# An arginine-rich edge on an enterococcal Ig domain

An arginine sat in a loop of the target, surrounded by acidic side chains from the binder. Two more arginines and two glutamines followed it along a strand, with a largely hydrophobic patch nearby. The target was a bacterial Ig domain-containing protein from Enterococcus plantarum, and the binder was a 92-residue minibinder.

Target sequence: MTVSPYTLYEHTTVTGGTDYFHTHVALIINGEEIERTLLSSTRQFAFDVEGLIDYTDDEVELVGYRYEDEITRNDVVIQEPTVEMTLNPQKIDDTFVTGKVTGKSATTVRLYVNRRRQQTVKIAEDGTFSLLGVAIISPTDKVELAVLNDAGIEIQRFTVKVTS

Starting binder: MKIIKVRYAEIDEEDGSISGVIVYYKNKEVKEKFYKIAIEKYGMTEEELKEGLNAMSIKKIFELENFSDEYGKIEDDDDYEDSKPKISEVEN

The predicted pose of the binder on its target:
């Protein structure tokens, strides 16, 4: 059985394929059978799992059957989205926090200063962003940037190093 | 003349607690001047200002632009309640 990796916040289906010996494939999430399908002549399957897999430690399995007999069992590899950020140097008196983000699902960036939500801005087409940073007043401030998808879900977080 | 009282809030991302600041603009013209500066110089959005967001940035901009005494006052809002009006008028 071939099983494609499932990327959180990017994918909505669990997909793969079997040989002709299989008749059915079942999807198991955290020990519960969610769905079972009869394999078509293409030997490919796709389960709609939107909203069902939220954590990298969710246990997602595909069980292959010949009629009623289990013949294969594969874990689904759950991955986090790939997001990369480059930050311009940040000083206390800088008005803006600036940088560049790359990632298929990266839509907006949100600033946090000492756990307090600050501005959220859209990432430009070239991947650049600029956030108002005047709330940063000390090099010891805990300054973070959250990258969000188009649904407003945080997909990765980065620390901003602040100098005097 | 009526003082324009505006409440701005920030949310702690871990416990959801709300804290904020209150700005007492001396009049409507002063509030509009501050908002123009916040948008044009500091890149705040009209939505952020309308919704009363980014309390610490508001406080810092008020200080950087020397908006004290002659333009109004700013204070911490330790008793922020979401049910209270974000903007109101106060007799001087």
């Amino acid at each position: 059985m071939t099983v494609s990796p499932y990327t959180l916040y990017e994918h909505t289906t669990v997909t793969g394929g079997t040989d002709y010996f299989h008749t059915h494939v079942a999807l198991i999430i955290n020990g519960e059978e969610i769905e079972r399908t009869l394999l078509s002549s293409t030997r490919q399957f796709a389960f709609d799992v939107e909203g069902l897999i939220d954590y990298t430690d969710d246990e997602v399995e595909l069980v292959g059957y010949r009629y009623e007999d289990e013949i294969t069992r594969n874990d689904v590899v759950i991955q986090e989205p790939t997001v990369e950020m480059t930050l311009n140097p940040q000083k206390i008196d800088d008005t803006f926090v600036t940088g560049k983000v790359t990632g298929k699902s990266a839509t907006t960036v949100r600033l946090y200063v000492n756990r307090r939500r600050q501005q959220t801005v859209k990432i430009a087409e070239d991947g650049t962003f600029s956030l108002l940073g005047v709330a940063i007043i000390s090099p010891t401030d805990k300054v973070e940037l959250a990258v969000l998808n188009d649904a407003g879900i945080e997909i990765q977080r980065f620390t901003v190093k602040v100098t005097s | 003349m009526k003082i324009i009282k505006v409440r701005y809030a920030e949310i702690d991302e871990e416990d959801g607690s709300i804290s904020g600041v209150i700005v007492y603009y001396k009049n409507k013209e002063v509030k509009e001047k501050f908002y123009k500066i916040a948008i044009e110089k500091y890149g705040m959005t009209e939505e952020e200002l309308k919704e009363g967001l980014n309390a610490m940035s508001i406080k810092k901009i008020f200080e950087l632009e020397n908006f004290s005494d002659e333009y109004g006052k700013i204070e911490d809002d330790d008793d922020y309640e979401d049910s209270k009006p974000k903007i109101s008028e106060v007799e001087n």

All structures were predicted, and changes in binding came from a computational assessment of those interfaces, not from measurement. A script chose the edits, and each mutant was made from the running best and compared with it. Below, residues numbered above 92 belong to the target, and the rest to the binder.

## The arginine loop and the hydrophobic patch

The first mutant combined E14→D and S57→A. Binder E14 had lain against the loop arginine, target R115, in a salt bridge, while S57 in helix 3 only grazed Q118, L132, V134 and A135. The pair was predicted to weaken binding sharply, and no reliable complex emerged. A shorter acid may have reached R115 poorly, but the loss of the serine hydroxyl could also have been responsible.

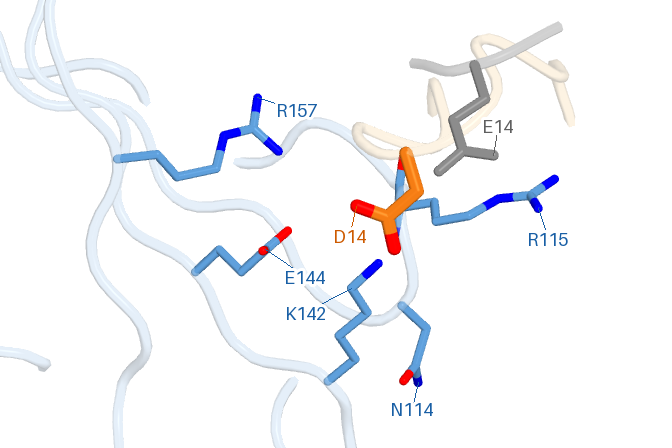
E14→D overlaid on the earlier pose near target R115, K142, E144 and R157, with the old side chain gray, the new one orange and target residues blue. Each close-up shows one of several predicted models, with close polar atoms joined by dashes; the discussion ignores those that don't recur across predictions.

Y42→F came with S57→T. Binder Y42, in helix 1, had rested on target T95, L132 and V134, beside the patch that S57 skimmed. This mutant underperformed badly in silico and could not be placed with confidence. One edit removed a hydroxyl and the other put a branched side chain in a helix, and their effects could not be separated.

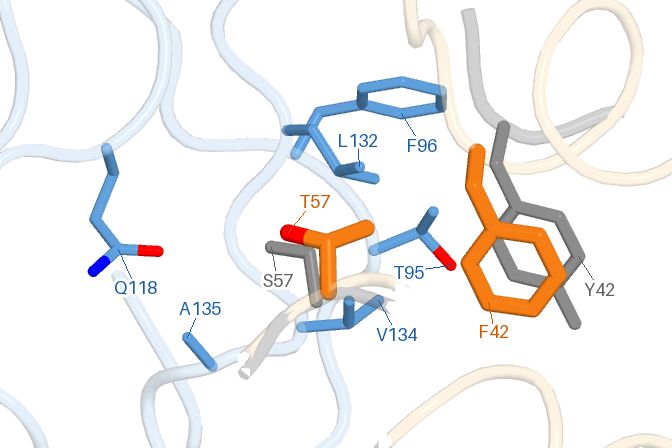
Y42→F and S57→T overlaid on the earlier pose, with target T95, F96, Q118, L132, V134 and A135.

M44→V changed a binder loop residue that had leaned on target L132. Predicted binding weakened greatly, leaving no dependable pose. Valine is hydrophobic too, but short and branched, so the reach and flexibility of methionine probably mattered.

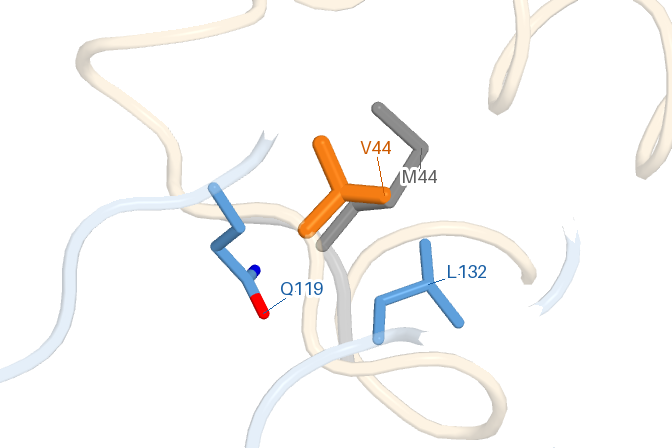
M44→V beside target Q119 and L132.

E13→K was paired with K41→R. Binder E13 had touched target Y112 and R115, made a backbone hydrogen bond with R115 and formed a salt bridge with R157, although it also lay near the acidic E144 and E154. K41 merely brushed F96. The mutant fell far behind in silico, with its placement uncertain. Reversing a charge between two arginines seemed the likelier cause, though neither edit was tested alone.

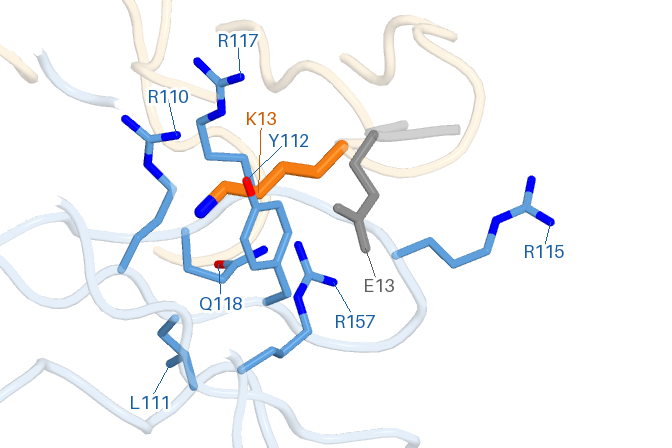
E13→K overlaid on the earlier pose, among target residues including Y112, R115, R117 and R157.

## Along the arginine and glutamine strand

The next mutant carried E10→D and G43→L. Binder E10, in strand 1, had contacted target R116 and hydrogen-bonded to Q118, and the backbone of loop residue G43 had bonded to Q119. Together the edits were predicted to strengthen binding, and both entered the running best. D10 stayed against R116 but lacked the bond to Q118. L43 kept the backbone bond and added contact with target F96. Covering an aromatic ring with leucine was a plausible source of the gain, but the shorter acid may have contributed.

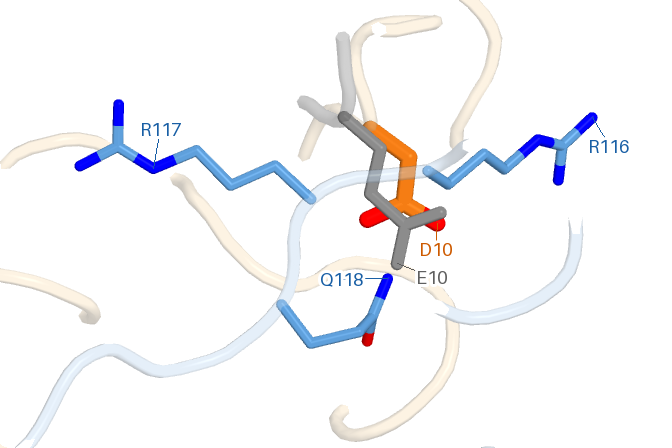
E10→D with target R116, R117 and Q118.

N54→Y replaced a binder loop asparagine that had touched target Q118. The mutant outperformed the running best in silico and took its place. Y54 lay against both Q118 and Q119, suggesting that a broad ring covered the glutamines better than a small amide. Elsewhere, binder D10 gained a hydrogen bond to Q118 and M56 came against R116, while E48 stopped nestling against Q119 but kept its hydrogen bond there.

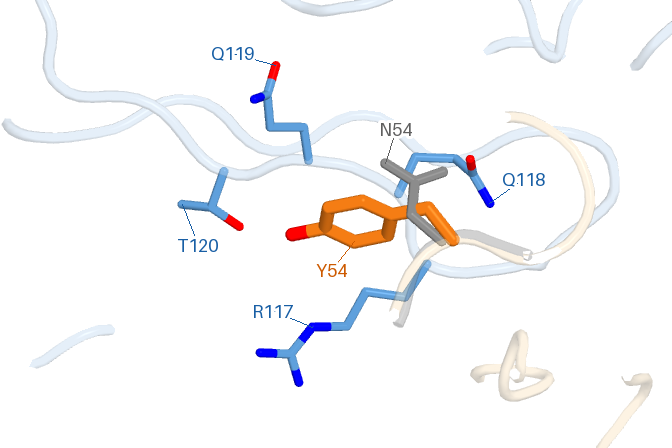
N54→Y with target R117, Q118, Q119 and T120.

D10→P was then applied to the aspartate that touched target R116 and bonded to Q118. It was predicted to weaken binding severely, and the complex was no longer well defined. Proline has neither a carboxylate nor a backbone NH, so it probably sacrificed the polar contact and disturbed the strand as well.

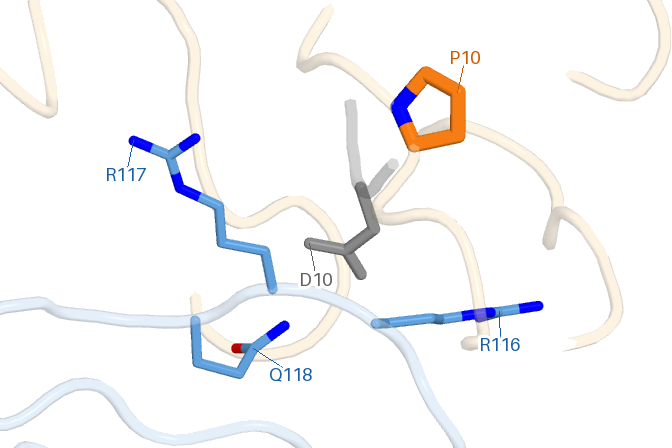
D10→P overlaid on the earlier pose beside target R116, R117 and Q118.

I11→V and E48→T were introduced together. Binder I11 had paired backbone to backbone with target R117, and E48 in helix 2 had hydrogen-bonded to Q119. In silico, the mutant underperformed by a wide margin. V11 only skimmed R115, R116 and R117, and T48 made no lasting target contact. Binder Y54 gained a bond to the Q118 backbone, but M56 left R116 and K60 left I137. The interface appeared to have loosened broadly, through either edit or both.

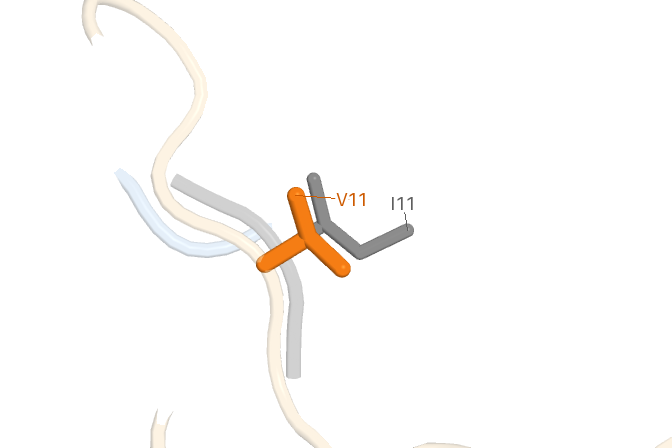
I11→V, with no target residue near enough to be drawn.

## The patch and its polar neighbours

Y42→F returned, this time with L64→Y. Binder Y42 had still been seated on target T95, L132 and V134, whereas L64 in helix 3 had made only glancing contact with V134. A large weakening of binding was predicted. F42 kept the tyrosine's partners, Y64 settled against V134 and Y54 reached R117, but binder M56 lost R116 and I61 lost V134. The bulkier Y64 may have displaced helix 3. Both mutants containing F42 fared poorly, yet neither isolated the role of the hydroxyl.

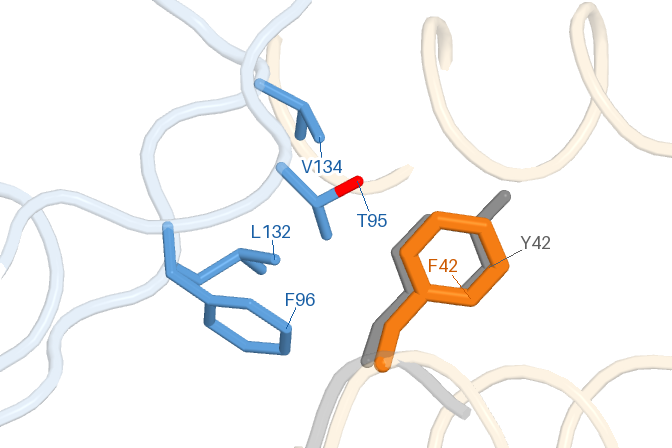
Y42→F with target T95, F96, L132 and V134.

E13→F accompanied E48→D. Binder E13 had sat against target Y112 and R115 with its salt bridge to R157, and E48 had bonded to Q119. The combination greatly underperformed the running best in silico and gave no trustworthy arrangement. Phenylalanine could not form the salt bridge, and aspartate may have fallen short of Q119. Either change might have been enough.

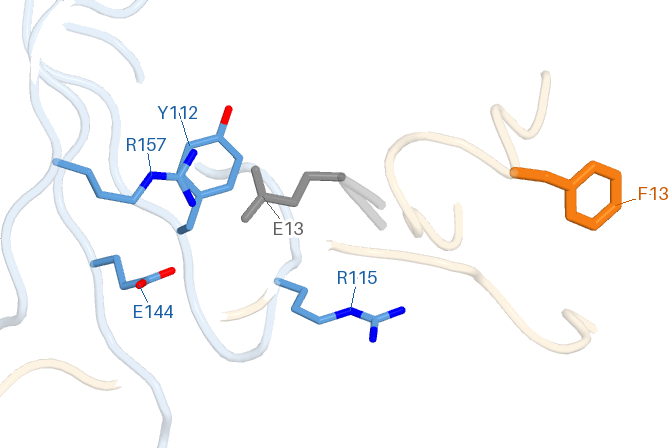
E13→F overlaid on the earlier pose with target Y112, R115, E144 and R157.

E48→K altered only the binder's hydrogen-bond partner for target Q119. Binding was predicted to weaken steeply, with no settled pose. Glutamate can accept a hydrogen bond from a glutamine amide, whereas lysine can only donate and adds positive charge near an already basic surface. A long acceptor therefore seemed to suit this position.

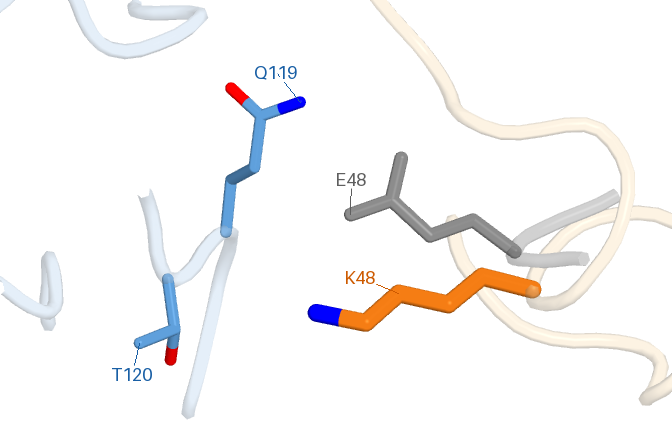
E48→K overlaid on the earlier pose beside target Q119 and T120.

S57→L replaced a binder serine that, in the running best, hydrogen-bonded to target Q118. The mutant underperformed heavily in silico, and its docking was uncertain. Despite the hydrophobic residues nearby, leucine probably crowded a tight space while removing the hydroxyl that Q118 had used.

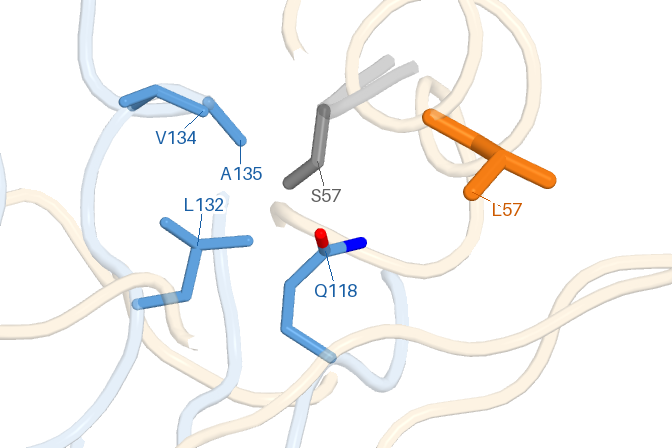
S57→L overlaid on the earlier pose with target Q118, L132, V134 and A135.

D10→E, which restored the starting residue, was combined with S57→A. Binder D10 and S57 had both bonded to target Q118, and D10 also touched R116. The predicted result was much weaker binding, without a credible pose. Glutamate had been compatible with the starting interface, which cast some suspicion on the lost serine hydroxyl. However, the surroundings had changed since then, and S57→A was never tested alone.

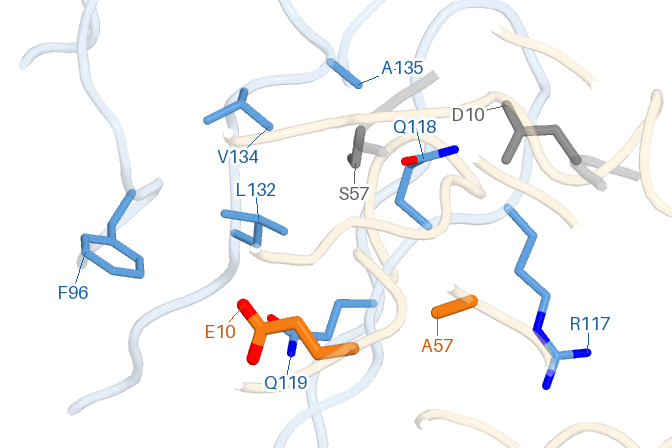
D10→E and S57→A overlaid on the earlier pose, with target residues including R117, Q118, Q119 and V134.

## The arginines and the rim of the site

D12→R reversed the charge of a strand 1 residue that had lain against target R115 in a salt bridge. This was predicted to weaken binding drastically, and no convincing complex formed. Setting one arginine against another most likely turned attraction into repulsion.

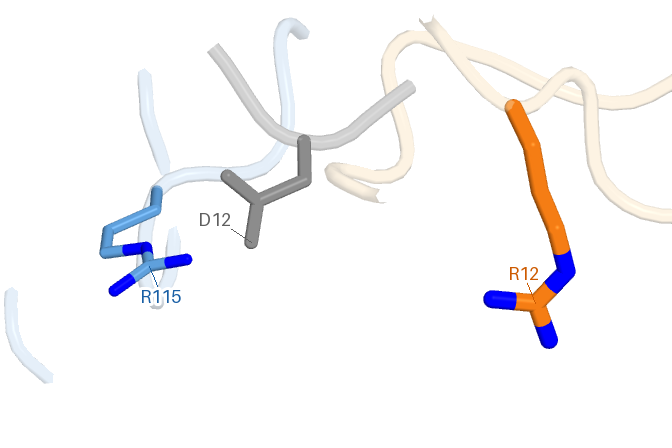
D12→R overlaid on the earlier pose beside target R115.

K41→N changed a helix 1 residue that had scarcely met target F96. The mutant lagged far behind the running best in silico, with no secure placement. So faint a contact did not explain the result. Asparagine's low helix propensity was one possible cause.

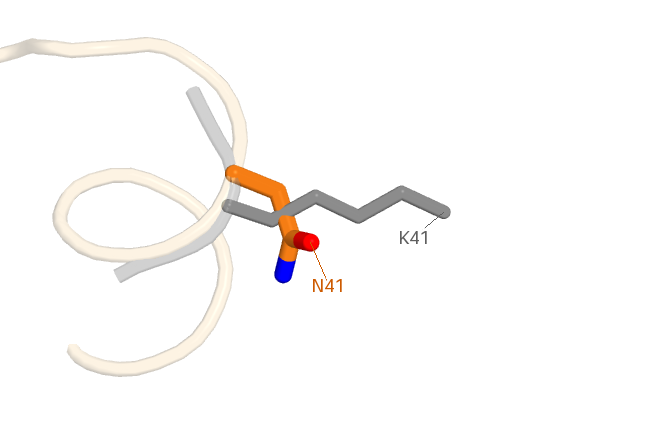
K41→N overlaid on the earlier pose, with no target residue near enough to be drawn.

M56→K exchanged the helix 3 methionine that had rested against target R116. It underperformed in silico, though less severely than the other discarded mutants. K56 contacted target A135 and I137 instead of R116. Methionine can lie along an arginine without electrostatic cost, whereas lysine may have been pushed away by the like charge.

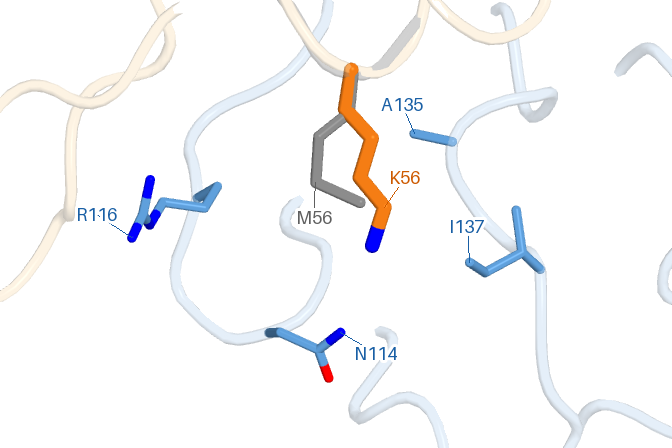
M56→K with target N114, R116, A135 and I137.

D12→V was joined by E48→F. Binder D12 had supplied a salt bridge to target R115, and E48 a hydrogen bond to Q119. Predicted binding weakened by a large margin, and the pose was unreliable. Neither hydrophobic replacement could reproduce those polar bonds, though the loss could not be divided between them.

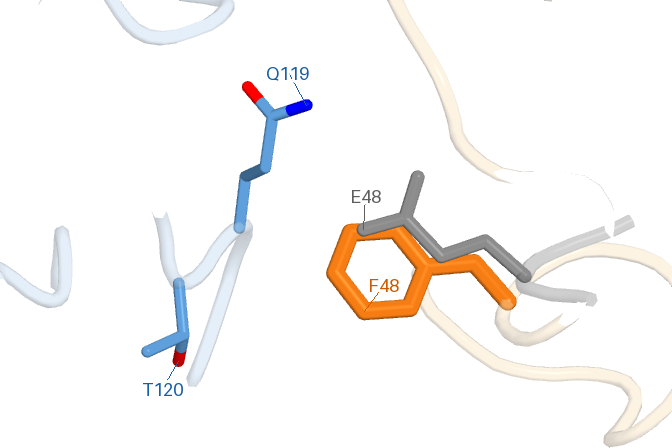
E48→F beside target Q119 and T120.

## What the target wanted from a binder

The best design overall carried E10→D, G43→L and N54→Y. It far outperformed the starting binder in silico, and its interface was predicted with confidence.

Final binder: MKIIKVRYADIDEEDGSISGVIVYYKNKEVKEKFYKIAIEKYLMTEEELKEGLYAMSIKKIFELENFSDEYGKIEDDDDYEDSKPKISEVEN

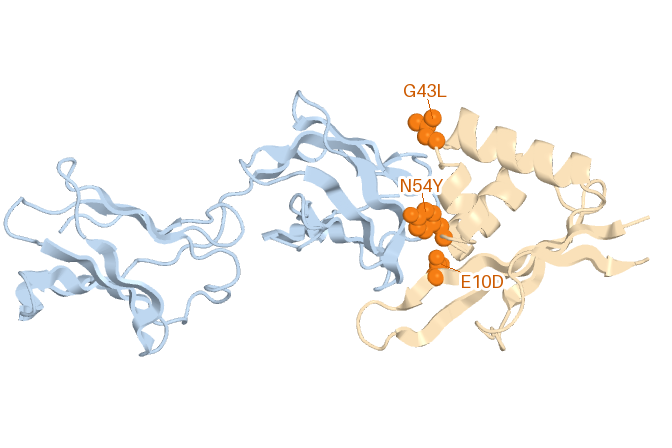
The whole final complex, with the target pale blue, the binder pale orange and side chains that differ from the start shown as orange spheres.

The predictions favored acids around target R115. Binder D12, E14 and D15 formed salt bridges to it, and E13 bridged to R157. Backbone bonds from I11 to R117 and from E13 to R115 aligned the binder with the target's strand, while neutral M56 and the hydroxyl of S19 met R116.

At the glutamines, the models favored hydrogen-bond partners of suitable size: D10 and the small S57 for target Q118, and the longer E48 for Q119, with the ring of Y54 spanning both. The hydrophobic patch was covered by binder Y42 on T95, L132 and V134, L43 on F96, the long M44 on L132, I61 on V134, and K60 on V134 and I137. Of the retained edits, only Y54 was shown to help the prediction on its own.

The predictions argued against positive charge at binder positions 12, 48 and 56, and probably 13. They also disfavored proline at 10, valine at 44, leucine at 57 and asparagine at 41. Even conservative edits fared poorly in several pairings, so the modelled site appeared to need the right side-chain length and shape as well as the right charge.